The target is a DUF7698 domain-containing protein: MNTIEALETQVACRTQTSHRAVLTAYMDTQKADNELLDFFGVIFDADIPAIITELKELGIGEFTISVGQTDMATLLWSFAEHGAAVNGLVKVKSAYVDWTTGEHPMVPAFHLTIT

The starting antibody Fv, numbered sequentially along its heavy (H:) and light (L:) chains, is: VH: EVQLEESGPELVRPGTSVKISCKASGYTFTDYGMGWVKQRPGHGFEWIGDINTFYGFKTNNEKFRGKAILTADTSSSTAYMQLSSLTSEDSAVYFCARVRLSGGLIDYWGQGTSVTVSS VL: DIVLTQAAFSNPVTLGASASISCRSSKSLSIVPSFASLYWYLQKPGQSPQLLIYQGSVRFSGAPDRFSGSGSGTDFTLRISRVEAEDVGVYYCAQSFELPHTFGGGTKLEIK

A model of the two together, with the target as the first chain:
């Protein structure tokens, strides 16, 4: 399934229902040219229920988290409590551009699935 | 309280280098990037670049390729910018600025470091 | 590079009146109408810049509620209701839609 396609349709229709954290992730995913929606920016615990609700409404069943933040264990636990569990580890393209190569460097990410 | 404390003013000669420090406090240093911005009177602001403090990746304005080198020391919560081969065009106030890792948003600025390049 | 155009001066306003500051981008900055990679900063005399508005229209938690941002695409406006003496300074728009990130030239708010 193309996990970004539902968001592209919503953006094309110019609707205002998307959570800003999901829109930020969409922007970063497009810039990095990742296939799955990737959360590169800092994720706040309080936003997790709304993020998961929106992803379910869009039919998005999997995504990645590539942000490095010190509270990652607590964050992933909270995602799991709201129905999105870690399925594995992957590498994804970072939204940063390595100025020496002009490319997006590969970074570790958590792969999550919505159950 | 988020604070970014930059090193003091620099008066330097052309052709030399200078290294500006930016010590961060009041937040977890590796959760945010550090950006650098140049302000000259009458020229507004120019973005120099950002460093990702968690991974160490750097994204620079191409205009500053070879001019500015960005580094960070996580053990001291301090970011650095080294400016090389200084000319009068490098005389400016340089700000460090905290960057949210996504979207390039600057939310807090240091007090600025004045660099003056004179004969 | 994306060019952000601002007038160098606002129309002078009296204390308590409304002021508007415009920023025009050479390229669209909007993902959707309510989400643009456009920010507003105020630099008061002798001070560092402070963030007022991000994502085109979201007020930063440290900014007074009389500041609001609007616009989409290429045209953006910062509105200041009930201007106060402490609002004097230079207002800059900035974009992070694409590299290099750029700033507008700044608009000085004048009180008559």
């Amino acid at each position: 399934m193309n996990t970004i396609e539902a968001l592209e349709t919503q953006v094309a229709c110019r609707t205002q229902t998307s959570h800003r954290a999901v829109l930020t992730a969409y922007m970063d995913t497009q810039k990095a040219d990742n296939e799955l929606l990737d959360f590169f920016g800092v994720i706040f615990d309080a936003d997790i229920p709304a993020i998961i609700t929106e992803l379910k409404e869009l039919g998005i069943g999997e995504f990645t988290i590539s942000v490095g933040q010190t509270d990652m264990a607590t964050l992933l636990w909270s995602f799991a409590e709201h129905g999105a569990a870690v399925n594995g580890l992957v590498k994804v393209k970072s939204a940063y551009v390595d100025w020496t190569t002009g490319e997006h460097p590969m970074v570790p990410a958590f792969h999550l699935t919505i159950t | 309280e988020v604070q970014l404390e930059e090193s003091g003013p620099e008066l330097v000669r052309p052709g030399t280098s200078v290294k500006i420090s930016c010590k961060a406090s009041g937040y977890t240093f590796t959760d945010y990037g550090m950006g650098w911005v140049k302000q000259r009177p009458g020229h507004g602001f120019e973005w120099i670049g950002d460093i990702n403090t968690f991974y160490g990746f750097k994204t620079n304005n191409e205009k500053f390729r070879g001019k500015a080198i960005l580094t960070a020391d996580t053990s001291s919560s301090t970011a650095y910018m080294q400016l090389s081969s200084l000319t009068s065009e490098d005389s400016a106030v340089y700000f460090c600025a905290r960057v949210r890792l996504s979207g390039g948003l600057i939310d807090y600025w240091g007090q600025g470091t004045s660099v003056t390049v004179s004969s | 590079d994306i060019v952000l155009t601002q007038a160098a001066f606002s129309n002078p306003v009296t204390l308590g009146a409304s002021a508007s500051i415009s920023c025009r981008s050479s390229k669209s900055l909007s993902i959707v109408p309510s989400f643009a990679s456009l920010y507003w900063y105020l630099q008061k005399p002798g001070q560092s810049p402070q963030l007022l508005i991000y994502q085109g229209s979201v007020r930063f938690s440290g900014a007074p509620d009389r500041f609001s941002g609007s616009g989409s695409g290429t045209d953006f406006t910062l509105r200041i209701s009930r201007v106060e003496a402490e609002d004097v300074g230079v207002y800059y728009c900035a974009q992070s839609f694409e590299l290099p990130h750029t700033f507008g030239g700044g608009t000085k708010l004048e009180i008559k």

All structures and binding outcomes here are computational predictions, and none has been measured.

## Step 1: CDR-H2 and H3

The first substitutions are H:T59Y + H:S102Y. H:T59 hydrogen-bonds to the backbone of target V97, and H:S102 to D28 (unprefixed residues are always the target's). The variant is predicted to associate far less readily than the parent sequence, the best design so far. It has no reliable pose, though the tyrosines may be too bulky.

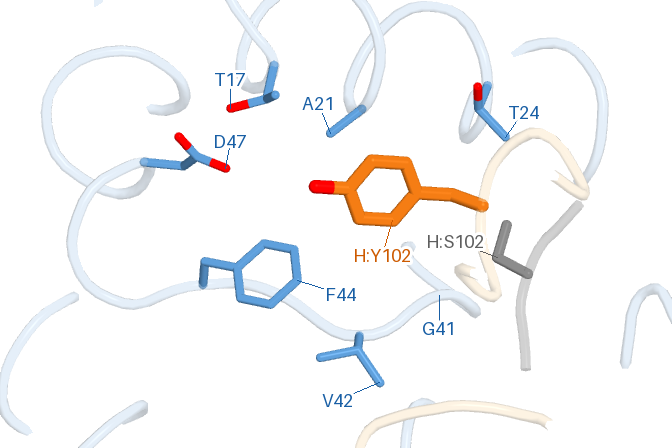
H:S102Y near target T24, V42 and F44, with the old side chain gray, the new one orange and target residues blue. These views use one predicted model apiece and draw its polar contacts as dashes; the text counts only contacts that most of the models share.

## Step 2: CDR-L1 and L3

L:S34G + L:F97P replaces a serine whose backbone bonds to R20 and a phenylalanine that grazes K31. With these in the binder, predicted affinity falls sharply. The complex is too uncertain to show why, although both substitutions could alter loop conformation.

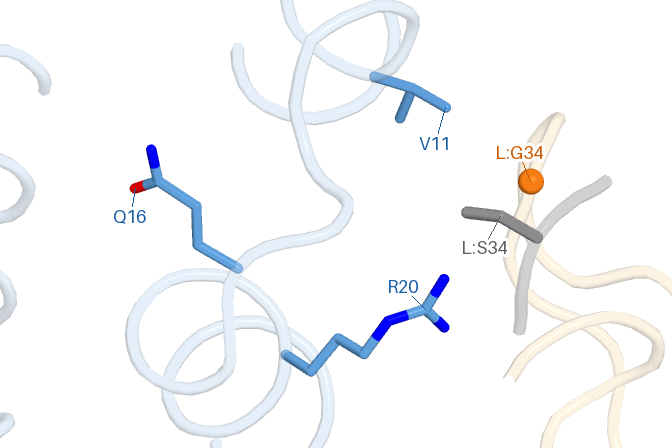
L:S34G beside target V11, Q16 and R20.

## Step 3: CDR-H2 and H3

H:T59P + H:L101I changes the threonine bonded to the V97 backbone and a leucine resting against Y96. When the pair is introduced, modelled binding declines, and no dependable pose emerges. Proline might distort the CDR-H2 backbone, but its effect is not isolated.

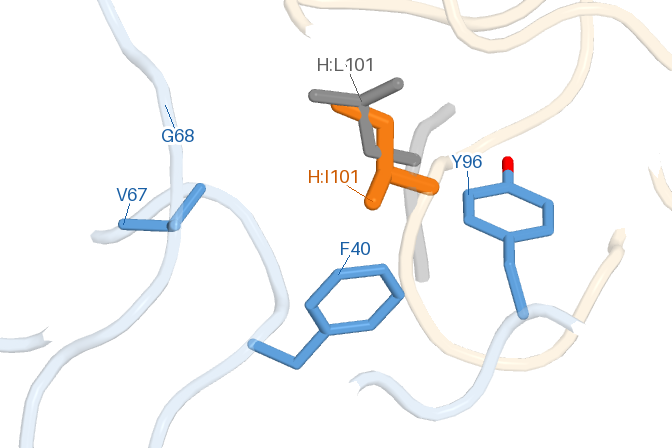
H:L101I among target F40, V67, G68 and Y96.

## Step 4: CDR-H2 and L3

H:T59G + L:S96T alters the same threonine and a serine whose backbone bonds to K31. For predicted binding the pair is beneficial, and the variant becomes the parent sequence. H:G59 only brushes Y96 and W99, while L:T96 keeps the K31 bond. Removing a side chain may let CDR-H2 settle against the target loop, though either substitution could be responsible.

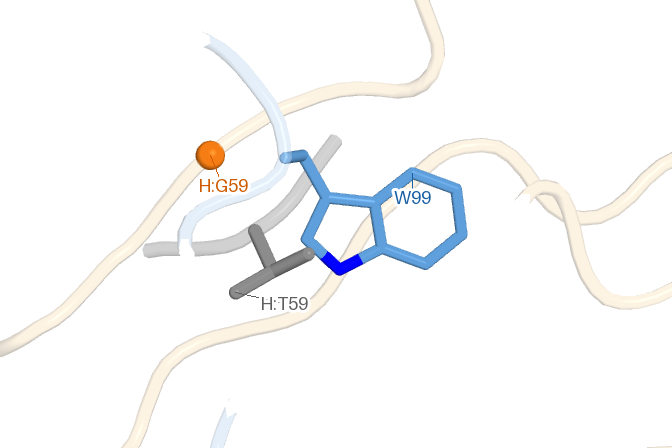
H:T59G near target W99, with the old binder laid onto the new pose.

## Step 5: CDR-H2 and H3

Next comes H:Y55K + H:L101E. H:Y55 bonds to the S66 backbone and contacts V107, while H:L101 now lies against F40. The prediction flags a large affinity loss. There is no trustworthy pose, but charges would plausibly be costly on this hydrophobic surface.

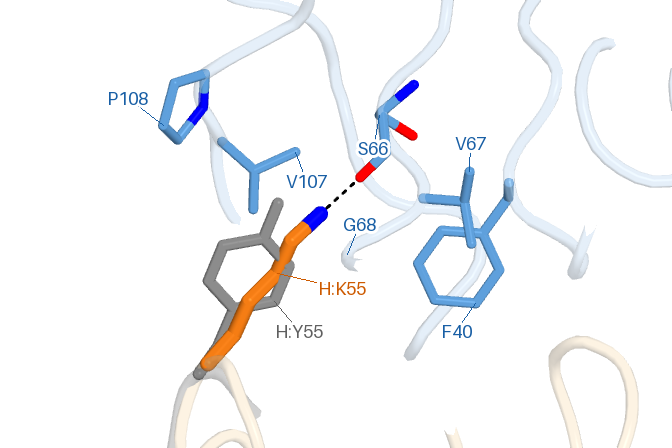
H:Y55K with target F40, S66, V107 and P108.

## Step 6: CDR-H2

In H:F57Y + H:G59Y, the original phenylalanine sits against Y96, P105 and V107, and the glycine skims Y96 and W99. This variant is expected to associate much less readily than the parent sequence. Its placement is unresolved, but a second setback involving H:Y59 suggests crowding there.

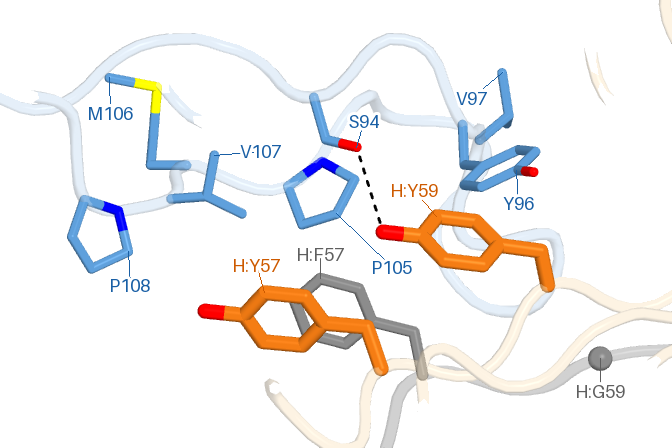
H:F57Y + H:G59Y near target Y96, V97, P105 and V107.

## Step 7: CDR-H2, H3 and L1

H:N52G + H:L101V + H:G103A + L:P33H changes residues that touch Y96, F40, D28 and E8 respectively, the glycine through a backbone hydrogen bond. Computed affinity drops steeply. With four substitutions and no settled pose, the cause cannot be assigned.

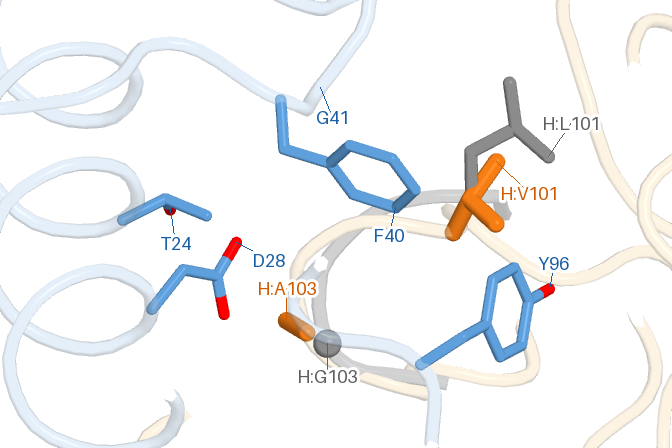
H:L101V + H:G103A beside target D28, F40 and G41.

## Step 8: CDR-H2, H3 and L1

The substitutions are H:F57W + H:S102R + L:S34G. Beforehand, H:F57 contacts Y96, P105 and V107, H:S102 touches F40, and L:S34 bonds to E8. Predicted binding improves, and all three are carried forward.

H:W57 keeps the old contacts, extends to F40 and S94, and bonds to Y96 through its backbone. H:R102 lies along T24 and A25 and hydrogen-bonds to the F40 and V42 backbone, while the L:G34 backbone bonds to R20. Elsewhere, H:Y55 gains F40 and H:N52 leaves Y96. The larger ring and arginine's long reach to backbone carbonyls probably help, but neither is tested alone.

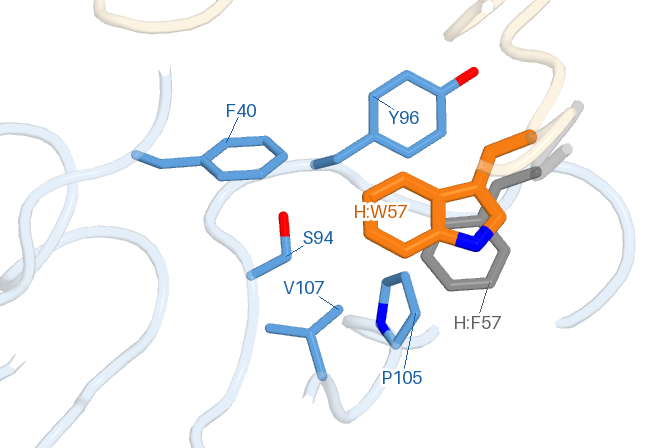
H:F57W with target F40, S94, Y96, P105 and V107.

## Step 9: The heavy-chain CDRs

H:D31S + H:D50F + H:G103D follows. H:D31 contacts V42 and Q69 and bonds to T70, H:D50 bonds to Y96, and the H:G103 backbone bonds to D28. The set is predicted to be strongly detrimental. No credible pose results, but aspartate next to D28 could be repelled.

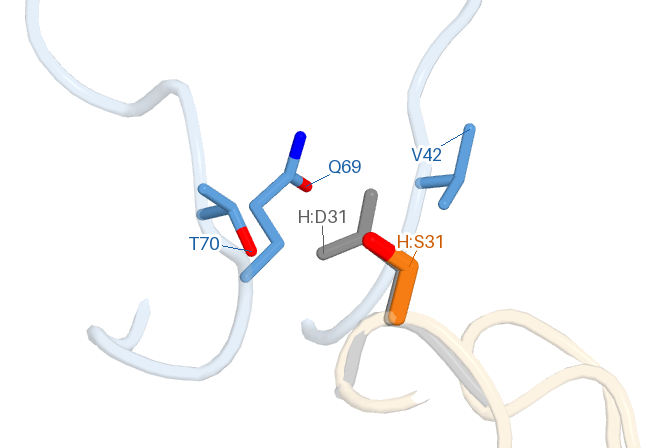
H:D31S near target V42, Q69 and T70, with the variant laid onto the earlier design's pose.

## Step 10: CDR-H2

H:F54V + H:Y55F alters neighbouring aromatics. H:F54 covers V67, G68 and Q69, while H:Y55 contacts F40, V67 and V107 and bonds to the V67 backbone. The calculation points to a major affinity loss and leaves the geometry uncertain. Valine offers less surface and phenylalanine lacks the hydroxyl, so either could matter.

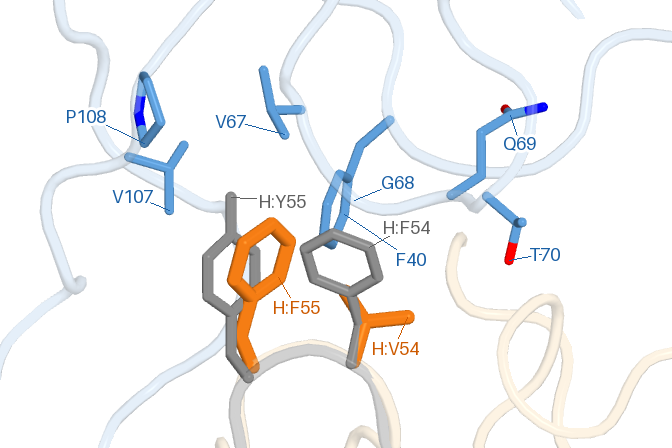
H:F54V + H:Y55F near target F40, V67, Q69 and V107, superposed on the earlier design's pose.

## Step 11: CDR-H1 and H3

H:D31P + H:L101I + H:G103E replaces the aspartate bonded to T70, the leucine against F40 and G41, and the glycine bonded to D28. The variant is modelled as associating less readily. H:P31 retains only Q69, H:I101 touches F40, and H:E103 scarcely reaches T24. The lost hydrogen bonds, including those from CDR-H2 to Y96, probably outweigh new H:T30 contacts with Q69 and T70.

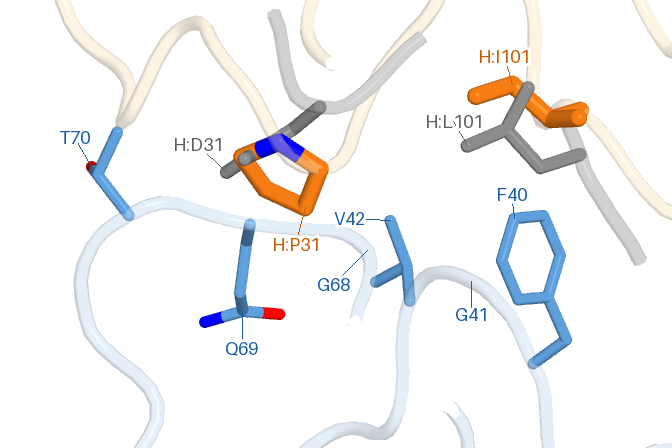
H:D31P + H:L101I with target F40, V42, Q69 and T70.

## Step 12: CDR-H1 and H3

H:D31G + H:R102N exchanges that aspartate again, along with the arginine bonded to the F40 and V42 backbone. With both in place, predicted affinity falls a long way. The pose is indeterminate, but the shorter residues probably cannot span the same gaps.

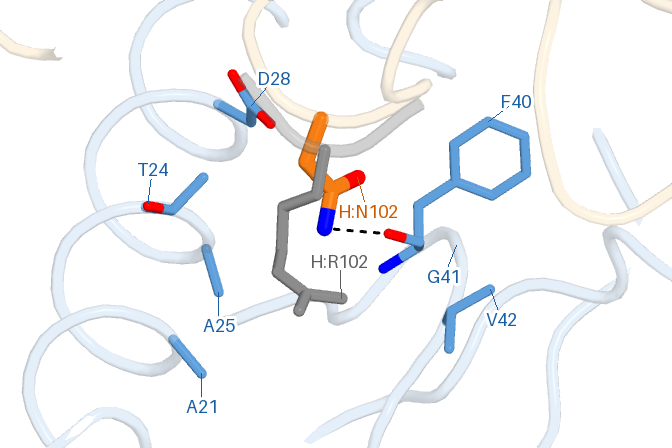
H:R102N among target T24, A25, F40 and V42.

## Step 13: CDR-H1 and H3

H:Y32T + H:R102Y changes a tyrosine resting on V42 and the arginine running past T24 and A25. Computed binding declines markedly, without a convincing pose. A rigid ring is unlikely to reproduce arginine's hydrogen bonds, and threonine may leave V42 uncovered.

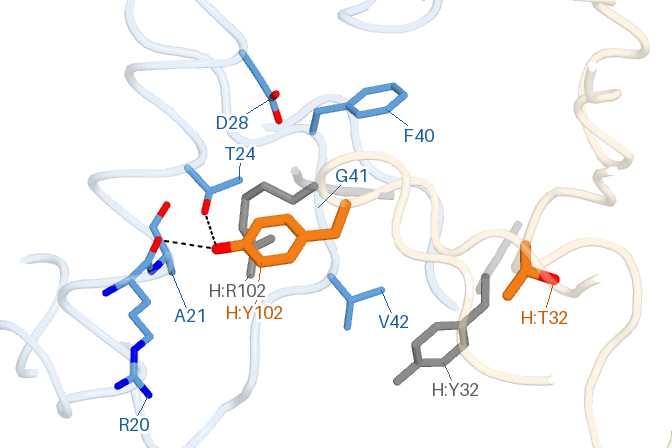
H:Y32T + H:R102Y near target T24, D28, F40 and V42.

## Step 14: CDR-H3 and L1

In H:L105T + L:V32L, the heavy-chain leucine has no persistent target contact and the valine touches L23. The pair is beneficial in the prediction and joins the parent sequence. H:T105 still makes no lasting contact, whereas L:L32 reaches V11, T15 and Y26. H:W47, H:N61 and L:L99 pick up W99, although H:W57 loses F40 and both it and H:D50 lose bonds to Y96. The longer leucine may fit the helical surface better, or the shift toward W99 may be what counts.

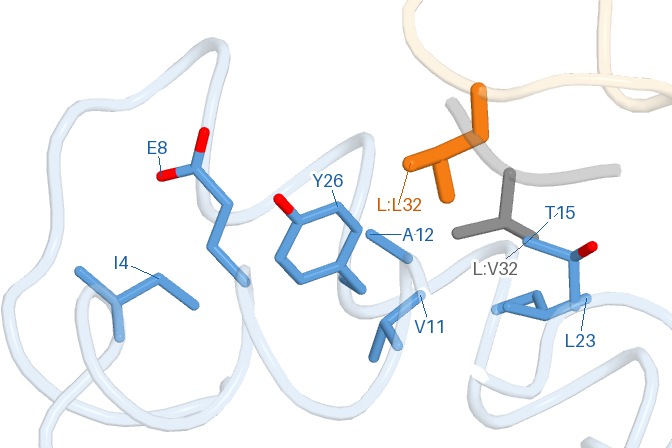
L:V32L with target V11, T15, L23 and Y26.

## Step 15: CDR-H2 and L1

H:F54Y + H:G59A + L:L32Y changes the ring over V67, G68 and Q69, the glycine near Y96 and W99, and the leucine against V11, T15 and Y26. The model signals a large affinity loss. H:Y54 no longer touches Q69, H:A59 grazes Y96 and V97, and L:Y32 contacts E8, L23 and Y26. H:W47, H:N61 and L:L99 all lose W99, although H:N60 gains it, so the added bulk may displace that target loop.

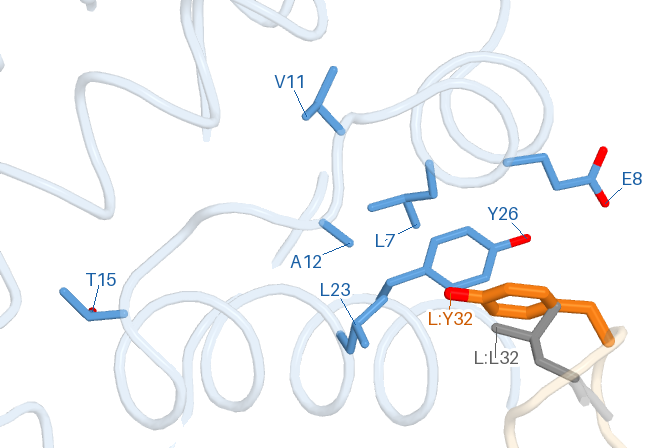
L:L32Y beside target E8, V11, L23 and Y26.

## Step 16: CDR-H2 and H3

H:Y55N + H:L101K + H:R102K replaces residues converging on F40, the first two by packing and the arginine by bonding to its backbone. The variant is predicted to associate far less readily and cannot be placed reliably. Hydrophobic cover is probably lost, and lysine may be a poor stand-in for arginine's broad array of hydrogen-bond donors.

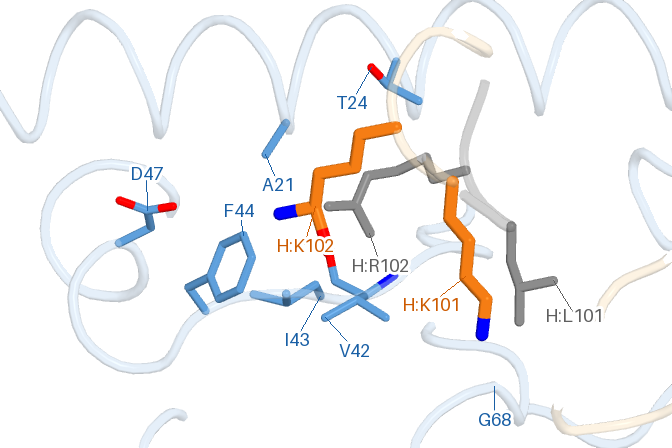
H:L101K + H:R102K near target T24, V42, F44 and G68.

## Step 17: CDR-H3, L1 and L3

The substitutions are H:L101I + L:S37D + L:F97S + L:L99A. H:L101 contacts F40 and G41, L:S37 and L:F97 lightly touch K31, and L:L99 lies against V97 and W99. Predicted affinity rises, and all four are kept.

L:D37 forms a salt bridge with K31, while L:T96 loses its bond there and L:S97 makes no stable contact. H:I101 retains F40 and G41, and L:A99 retains W99. H:W57 regains F40, H:T28 meets T70, and the H:G59 backbone bonds to Y96. The salt bridge is a plausible cause, though not isolated. Isoleucine, also present in two rejected variants, may simply be tolerated.

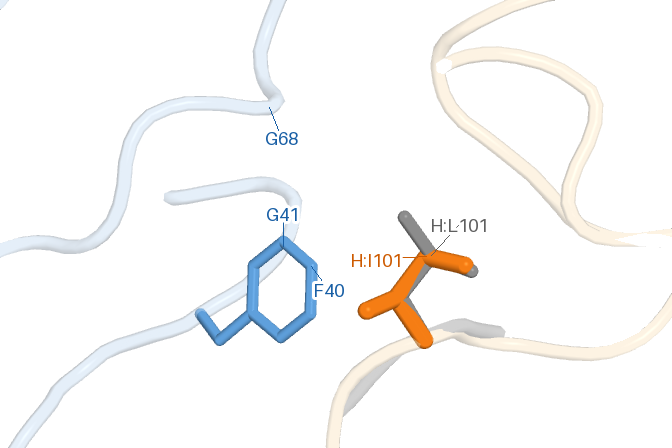
H:L101I with target F40, G41 and G68.

## What the target wants

Step 17 gives the best design, predicted to bind far better than the start: VH: EVQLEESGPELVRPGTSVKISCKASGYTFTDYGMGWVKQRPGHGFEWIGDINTFYGWKGNNEKFRGKAILTADTSSSTAYMQLSSLTSEDSAVYFCARVRIRGGTIDYWGQGTSVTVSS VL: DIVLTQAAFSNPVTLGASASISCRSSKSLSILPGFADLYWYLQKPGQSPQLLIYQGSVRFSGAPDRFSGSGSGTDFTLRISRVEAEDVGVYYCAQTSEAPHTFGGGTKLEIK

It carries H:F57W + H:T59G + H:L101I + H:S102R + H:L105T and L:V32L + L:S34G + L:S37D + L:S96T + L:F97S + L:L99A.

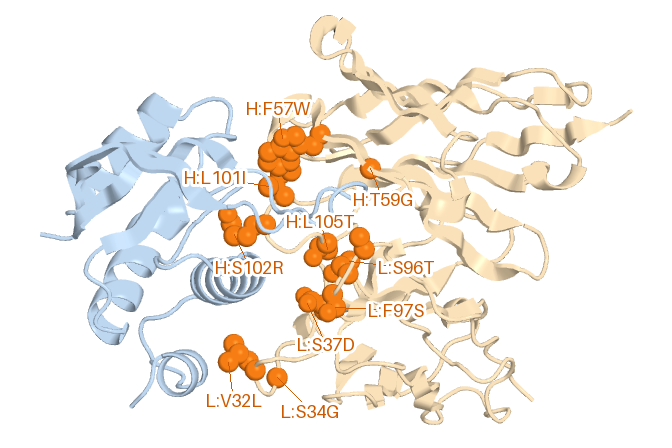
The final complex, with the target pale blue, the binder pale orange and side chains that differ from the start as orange spheres.

Because the substitutions come in groups, individual preferences are inferences. The predictions favor hydrophobic cover around F40, V67, Y96 and V107, supplied by H:F54, H:Y55, H:W57 and leucine or isoleucine at H:101. Beside that patch they favor H:R102 reaching the backbone from F40 to V42, H:D31 bonding to T70, and H:Y32 against V42. Glycine appears to suit H:59 and H:103, where the binder's backbone meets Y96 and D28. The favored light chain offers leucine at L:32, which ends up against I4, E8 and M27, and an acid at L:37 opposite K31, while L:A99 shares W99 with H:W47.

The predictions disfavor variants that put charge at H:101, enlarge H:59 or H:103, or replace H:D31, H:F54, H:Y55 or H:R102, even with a close chemical relative.